How does a binder grip a surface where acidic side chains, greasy patches and exposed backbone lie side by side? Each polar group it covers gives up water and needs a new partner, while the nonpolar parts need a close fit. That is the problem posed by this site on transcription elongation factor GreA from Bacillota, and the binder facing it is a nanobody. All structures and outcomes here come from computation, not from experiment.

Target sequence: MTQKLTQEGYDKLAEELEYLKTEGRKEAAENIKEARSHGDLSENSEYDEAMNDQGRLEARIAEIENILKNSEIISEGEVGIHIGSVVVLLDVDEDEEEEYVILGENESAPDRSYISAESPVGKQLIGKGVGDEVSVEAPGGLVNFKVTKIVK

Starting nanobody: QVKLEESGGGSVQTGGSLRLTCAASGRTFEIGYMGWFRQAPGKEREFVSGIRSSSGSTGYADSVKGRFTISRDNAKNTVDLQMNSLKPEDTAIYYCAAWGPDFFSTRARLVKYWGQGTQVTVSS

Structure prediction before any mutation:
């Protein structure tokens, strides 16, 4: 199955893969060696957990390798709006544009406008593309937005 | 359901300082951001500063950055704007503003709650 990634998404996975294959494997091997050195292996829960952690590490490595092998690089505009997107929304009635960051939980952007992906308007925006419209309820009435650009 | 009350406005000479306070009451758990807008004579209301209730993260308009400091007291549901090195162009009615937790915009028409406003006058 071909997975579609932005260049940035691809690069982040490649960076994680490199870390896991180098520092991750080294640390996992060291943890197993240390667990063996501290006791009898027949009832050593530290050893069992270290082995399980190594298994999870290798599974993650294999998963990332498969994703990258079967990936297709696409532009940010082709992905549709998602958490982390920066979008330009036109207030159709006022003919004014403003750039918004689409944030997930616990993210902060106080010096720029943002929309939580879990808000009613954020949920409408997820998956939308340029030209699509959404509405937000404001104290002065409905504000109709049109997506004019997806910057990233 | 949320009331915002400003205090601390007044007159001061160029280079002086003032501290504005905004107290929120009512359903204050609905507030995600508090901040300040200002409106000079003949101009539209413009964003000055804001602070996120949960994290304390702050933001400032370029025109006041370095001179104004916003701070909060969540126990009292108050937000202060310390205004230093005041200039005649800072003369305006200052309005406390509040937004919900899910949506922040520097555009005035998207502000959820407004205070009554307090006059700040900076003389030459």
């Amino acid at each position: 199955m071909t997975q579609k990634l932005t260049q940035e998404g691809y690069d982040k996975l490649a960076e994680e893969l490199e870390y896991l294959k180098t520092e991750g494997r080294k640390e996992a091997a060291e943890n197993i060696k240390e667990a063996r050195s501290h006791g009898d292996l027949s009832e050593n829960s530290e050893y069992d957990e270290a082995m399980n952690d190594q298994g999870r590490l290798e599974a993650r490595i294999a998963e990332i390798e498969n994703i990258l092998k079967n990936s297709e690089i696409i532009s940010e505009g082709e992905v549709g709006i998602h958490i982390g997107s920066v979008v330009v929304l036109l207030d159709v009635d006022e003919d004014e544009e403003e750039e918004y960051v689409i944030l997930g939980e616990n993210e902060s952007a106080p010096d720029r406008s943002y929309i939580s992906a879990e808000s009613p308007v954020g949920k409408q925006l997820i998956g939308k593309g340029v030209g699509d419209e959404v509405s937000v309820e404001a104290p002065g009435g409905l504000v109709n937005f049109k997506v004019t650009k997806i910057v990233k | 359901q949320v009331k915002l009350e400003e205090s601390g406005g007044g007159s001061v000479q160029t280079g002086g300082s003032l501290r504005l306070t905004c107290a929120a009451s009512g359903r204050t758990f609905e507030i995600g951001y508090m901040g300040w807008f200002r409106q000079a004579p003949g101009k539209e209301r413009e964003f000055v500063s804001g602070i996120r209730s949960s994290s304390g993260s702050t933001g400032y308009a370029d025109s006041v950055k370095g001179r104004f400091t916003i701070s909060r007291d969540n126990a009292k549901n108050t937000v202060d704007l310390q205004m230093n090195s005041l200039k005649p162009e800072d003369t305006a009615i200052y309005y406390c503003a509040a937004w919900g937790p899910d949506f922040f915009s520097t555009r005035a028409r998207l502000v959820k709650y407004w205070g009554q406003g307090t006059q700040v006058t900076v003389s030459s």

Numbering runs sequentially along each chain, not by an antibody scheme. Each round mutates the template, the best nanobody so far, and mutations carry forward only if they outperform it. GreA residues are always marked as the target's.

## Round 1: Position 105

Q: S105, in the nanobody's CDR3 loop, hydrogen-bonds to target E98 and rests against target Y100. What does S to N at position 105 do?

A: It scores far below the template, and no reliable bound structure emerges. The larger amide probably lacks room here.

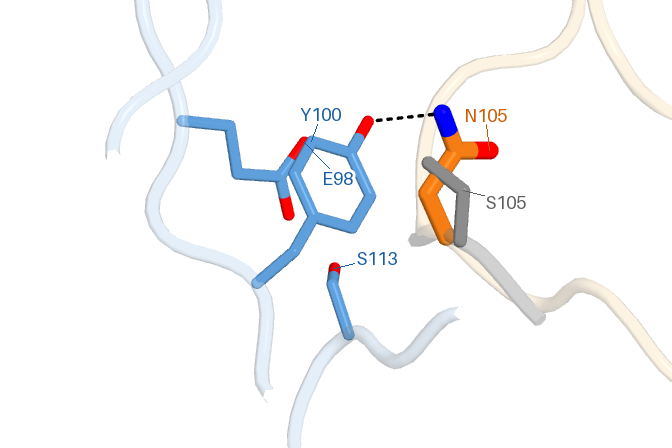
S to N at position 105, with the old side chain gray, the new one orange, and target E98, Y100 and S113 blue. In every panel, a dashed line is a polar contact in that particular model; the discussion ignores those that don't recur across predictions.

## Round 2: Position 111

Q: V111 in CDR3 only grazes target P139. How does V to Q at position 111 fare?

A: It scores about level, so the template stays. Glutamine also just brushes that proline, suggesting a peripheral position.

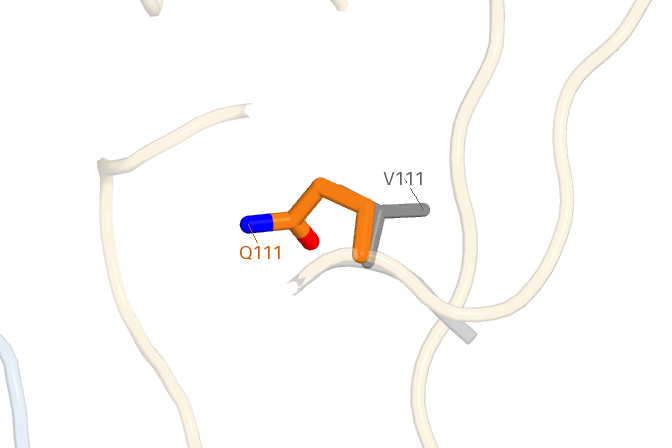
V to Q at position 111, with no target residue close enough to draw.

## Round 3: Positions 52 and 58

Q: In CDR2, R52 hydrogen-bonds to the backbone of target E107, while T58 has no lasting contact. What about R to N at position 52 with T to V at position 58?

A: The pair outperforms the template in silico and replaces it. N52 lightly touches target A109, and V58 stays clear. In CDR3, F103 gains target V121, and R109 reaches target D93 and G140. The benefit may be indirect, and neither mutation can claim it alone.

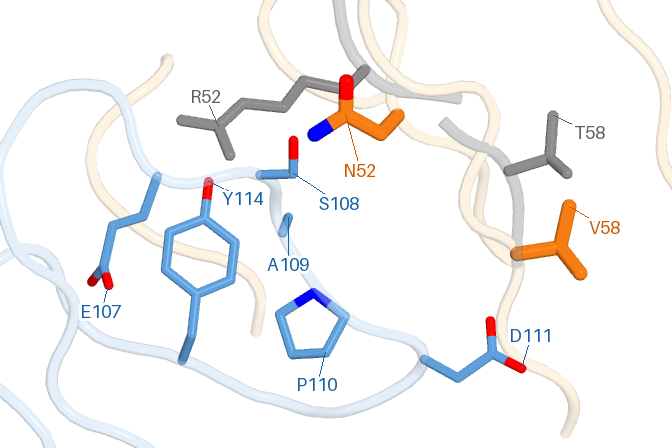
R to N at position 52 and T to V at position 58, near target E107, A109 and D111.

## Round 4: Positions 52 and 104

Q: N52 skims target A109, and F104 in CDR3 lies along target R112, S113 and Y114. What follows from N to W at position 52 plus F to W at position 104?

A: The design underperforms by a wide margin in silico. W104 keeps those contacts and W52 meets target A109 and Y114, but R109 loses target G140 and L142. The added bulk may shift the nanobody.

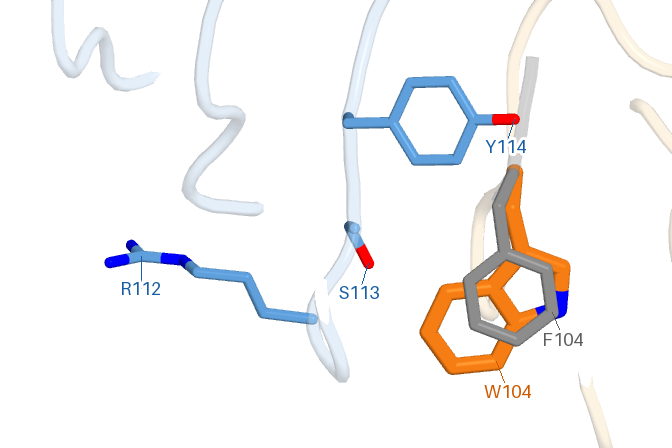
F to W at position 104, beside target R112, S113 and Y114.

## Round 5: Position 102

Q: D102 in CDR3 pairs its backbone with target S116 and touches target S119. How does D to L at position 102 do?

A: It scores far below the template. Leucine keeps both contacts and adds packing against target S116, while T106 loses its packing against target E98 and R109 leaves target G140. The local contacts do not explain the drop.

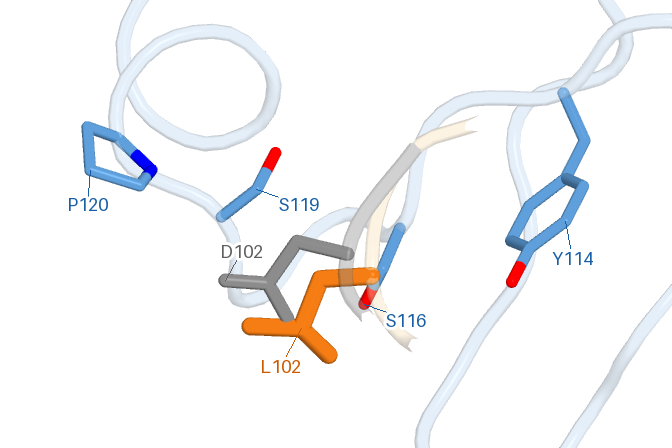
D to L at position 102, near target S116 and S119.

## Round 6: Position 105

Q: In the current template, S105 hydrogen-bonds to target E98 and Y100. What happens with S to G at position 105?

A: Glycine scores above serine and joins the template. It makes only faint contact, and R109 loses three salt bridges, but L110 now settles against target Y100. Removing the side chain may let the loop sit closer.

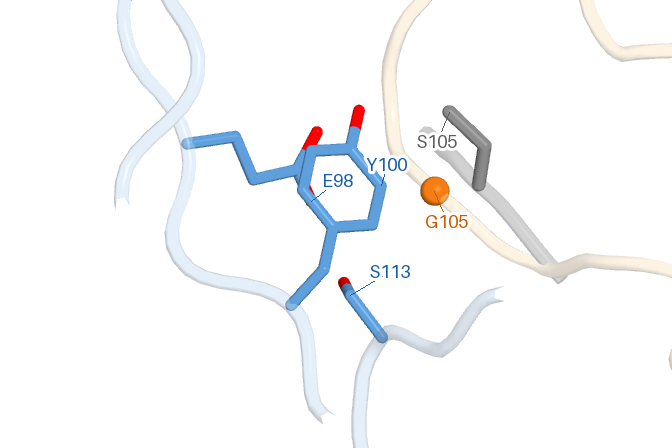
S to G at position 105, beside target E98, Y100 and S113.

## Round 7: Position 103

Q: F103 in CDR3 sits against the nonpolar target residues I115, V121 and P139. What does F to M at position 103 bring?

A: The variant outperforms the template in silico and takes its place. Methionine touches the same three residues, so the contacts give no explanation, though a flexible chain may fit them more comfortably than a rigid ring.

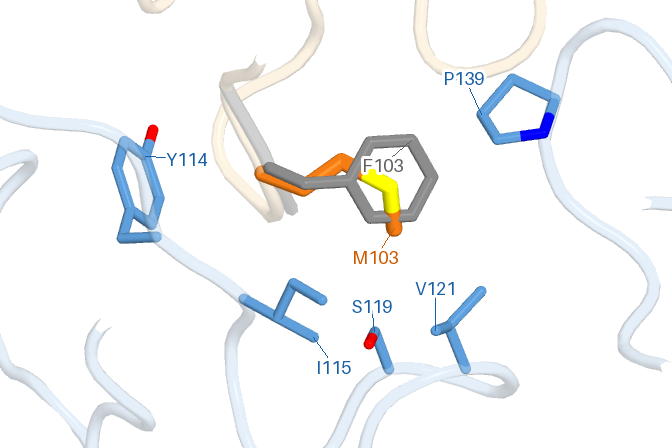
F to M at position 103, among target I115, V121 and P139.

## Round 8: Positions 102 and 110

Q: D102 still contacts target S116 and S119, and L110 in CDR3 leans on target Y100. What about D to L at position 102 with L to F at position 110?

A: Together they score above the template, and both carry forward. L102 makes the same contacts as in round 5, while F110 spans target Y100, I115, A138 and F145. The ring plausibly covers this hydrophobic patch more fully, but it is not tested alone, and positions 103 and 105 have also changed since round 5.

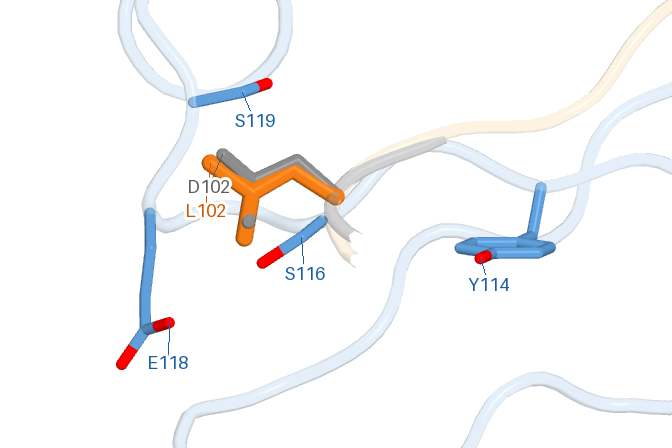
D to L at position 102, near target S116, E118 and S119.

## Round 9: Position 104

Q: F104 lies against target Y114, and their backbones hydrogen-bond. How does F to N at position 104 fare?

A: It underperforms heavily in silico. Asparagine keeps both contacts and even adds a hydrogen bond, yet the nanobody's Y33 loses target P110, R112 and Y114. The phenyl ring may help hold Y33 in place.

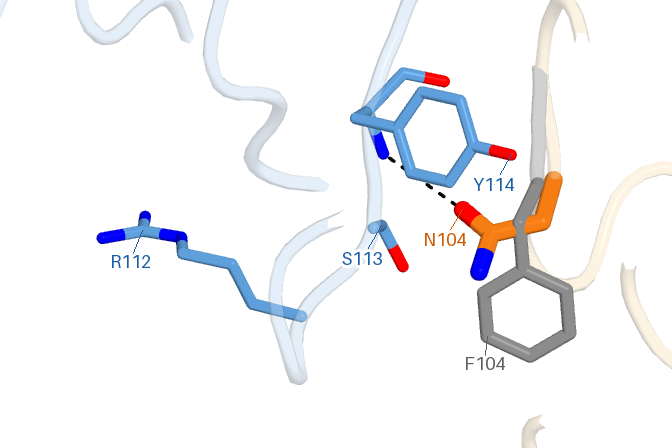
F to N at position 104, beside target R112, S113 and Y114.

## Round 10: Positions 102 and 109

Q: L102 touches target S116 and S119. R109 runs along target G140, G141 and V143, hydrogen-bonding to the backbone of target G140 and L142. What comes of L to Y at position 102 with R to W at position 109?

A: The result scores far below the template, with no dependable placement on GreA. Either large ring, or both, could be too bulky.

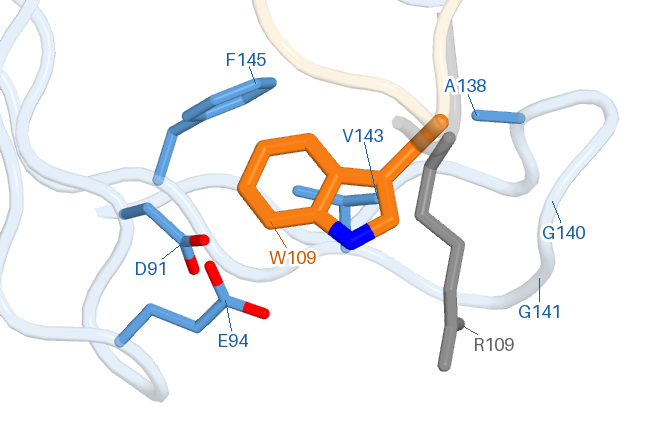
R to W at position 109, near target D91, G140 and V143.

## Round 11: Positions 33 and 52

Q: Y33 in CDR1 rests on target Y114 and hydrogen-bonds to the backbone of target P110 and R112. N52 now hydrogen-bonds to target A109, P110 and D111. What about Y to G at position 33 with N to L at position 52?

A: The pair underperforms in silico. G33 makes no lasting contact, L52 only brushes the target, and S55 loses its bond to target D111. Neither new side chain can hydrogen-bond, which probably leaves this target loop short of partners.

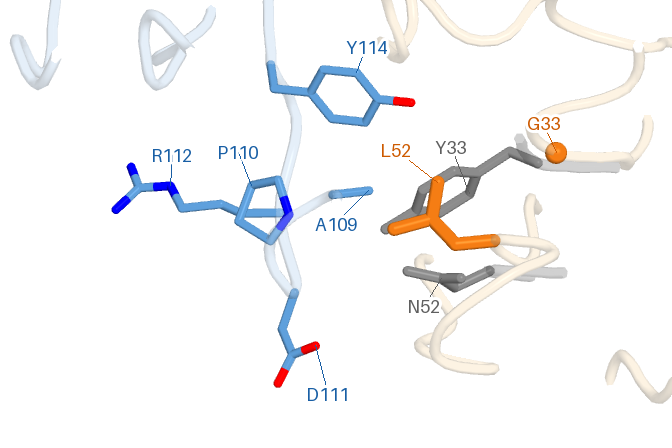
Y to G at position 33 and N to L at position 52, near target P110, D111, R112 and Y114.

## Round 12: Positions 104 and 105

Q: F104 contacts target Y114, and G105 grazes target E98, Y100 and S113. What do F to Y at position 104 and G to Y at position 105 do together?

A: They score far below the template and yield no trustworthy complex. Crowding at 105 would fit rounds 1 and 6, though this pair alone cannot establish it.

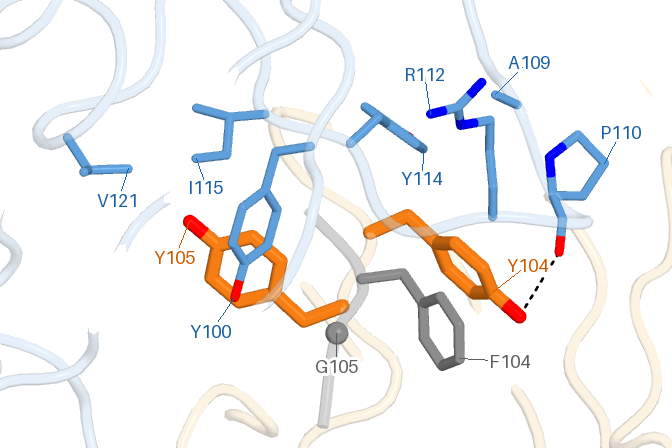
F to Y at position 104 and G to Y at position 105, near target Y100, Y114 and I115.

## Round 13: Positions 55 and 57

Q: In CDR2, S55 hydrogen-bonds to target D111 and S57 sits against it. What follows from S to G at position 55 plus S to N at position 57?

A: It is roughly a tie, and the template stays. Both contacts vanish while V58 moves against target D111, so the serines look dispensable.

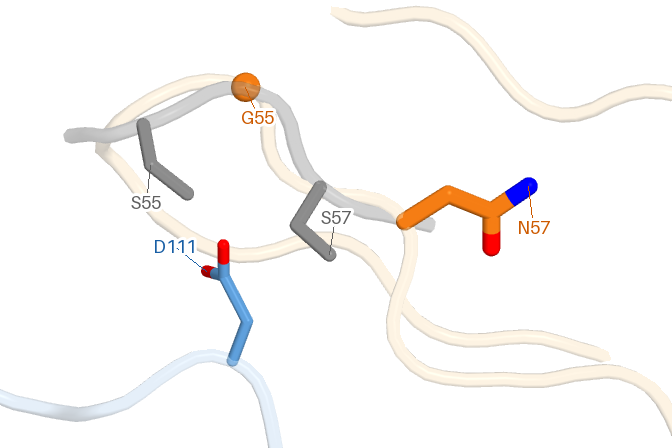
S to G at position 55 and S to N at position 57, beside target D111.

## Round 14: Position 104

Q: F104 meets target Y114 through packing and a backbone bond. How does F to I at position 104 do?

A: Isoleucine scores far below phenylalanine. It keeps both contacts, but Y33 loses the same three partners as in round 9. Hydrophobicity alone seems unable to replace a flat ring.

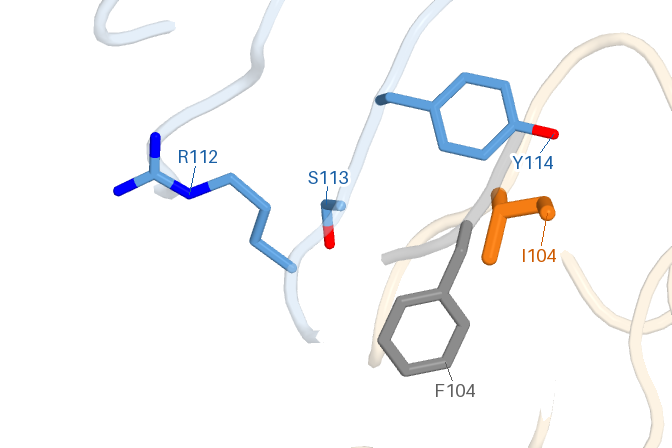
F to I at position 104, beside target R112, S113 and Y114.

## Round 15: Positions 101 and 109

Q: In CDR3, the backbone of P101 bonds to target Y114, and R109 follows target G140 through V143. What about P to A at position 101 with R to Y at position 109?

A: This variant underperforms in silico. A101 keeps the bond, and Y109 contacts target D91, A138, G140, V143 and F145. However, R107 loses its salt bridges to target D91 and E96, which may outweigh the gains.

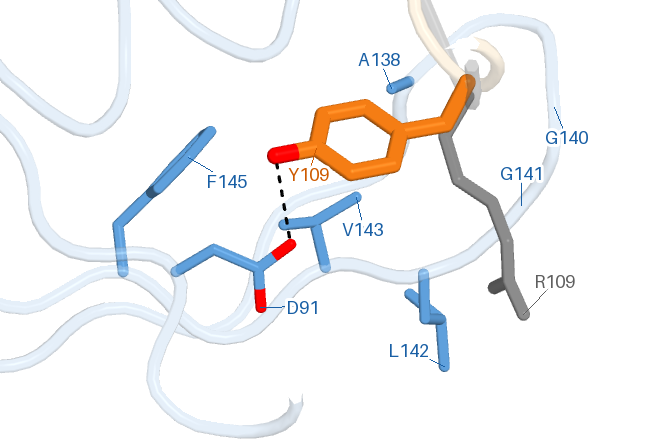
R to Y at position 109, near target D91, G140, V143 and F145.

## Round 16: Position 104

Q: With F104 lying against target Y114, what does F to Y at position 104 do by itself?

A: It scores on a par with the template, which is retained. Tyrosine keeps the backbone bond and touches target R112, S113 and Y114. A six-membered aromatic ring appears to be what counts, and the drop in round 12 now points to the tyrosine at 105.

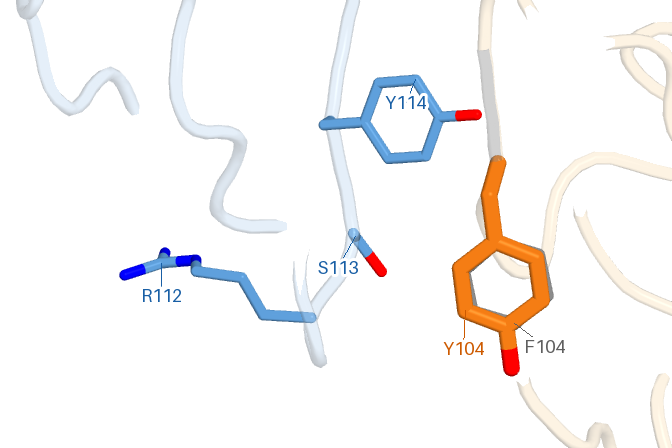
F to Y at position 104, beside target R112, S113 and Y114.

## Round 17: Position 33

Q: Y33 bonds to the backbone of target P110 and R112 and leans on target Y114. How does Y to N at position 33 fare?

A: It underperforms sharply in silico. N33 hydrogen-bonds to target Y114, but the backbone bonds disappear and N52 loses its bonds to target A109, P110 and D111. Tyrosine's reach probably supports this whole network.

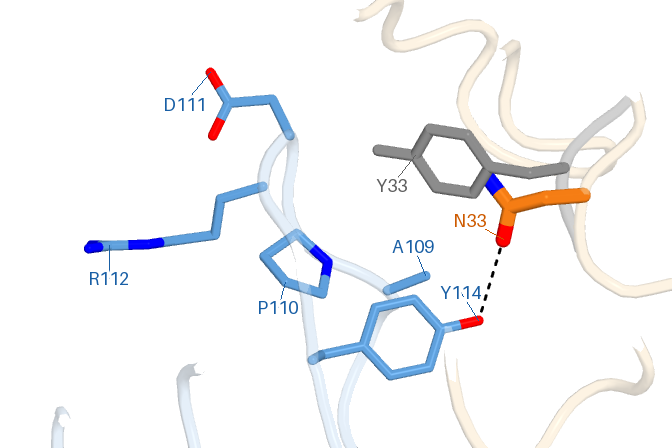
Y to N at position 33, near target P110, D111, R112 and Y114.

## The resulting design

The best design is the template from round 8, which scores far above the start. It carries R to N at position 52, T to V at 58, D to L at 102, F to M at 103, S to G at 105 and L to F at 110.

Final nanobody: QVKLEESGGGSVQTGGSLRLTCAASGRTFEIGYMGWFRQAPGKEREFVSGINSSSGSVGYADSVKGRFTISRDNAKNTVDLQMNSLKPEDTAIYYCAAWGPLMFGTRARFVKYWGQGTQVTVSS

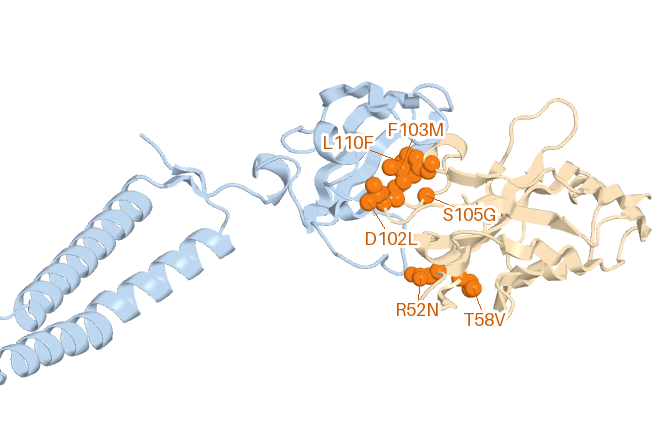
The final complex, with the target pale blue, the nanobody pale orange, and side chains that differ from the start as orange spheres.

## What this target wants

The predictions favor a CDR3 that pairs its backbone with target Y114, S116 and G140, through positions 104, 102 and 109. Around those bonds they favor phenylalanine or tyrosine at 104, flexible methionine at 103 and glycine at 105. In the best model, F110 covers the hydrophobic patch around target Y100, T106 bonds to target E98, and R107 meets the acidic target residues D91, E94 and E96. Outside CDR3, Y33 and N52 supply hydrogen bonds to the target loop from A109 to R112, while 55, 57 and 111 tolerate the changes tried.

The predictions disfavor larger side chains at 105, nonaromatic ones at 104 and short ones at 33. Pairs that put big rings at 52, 102 or 109 also score lower, though the blame cannot be divided. Leucine at 102 calls for care, since it scores far lower alone on one template yet belongs to the best design.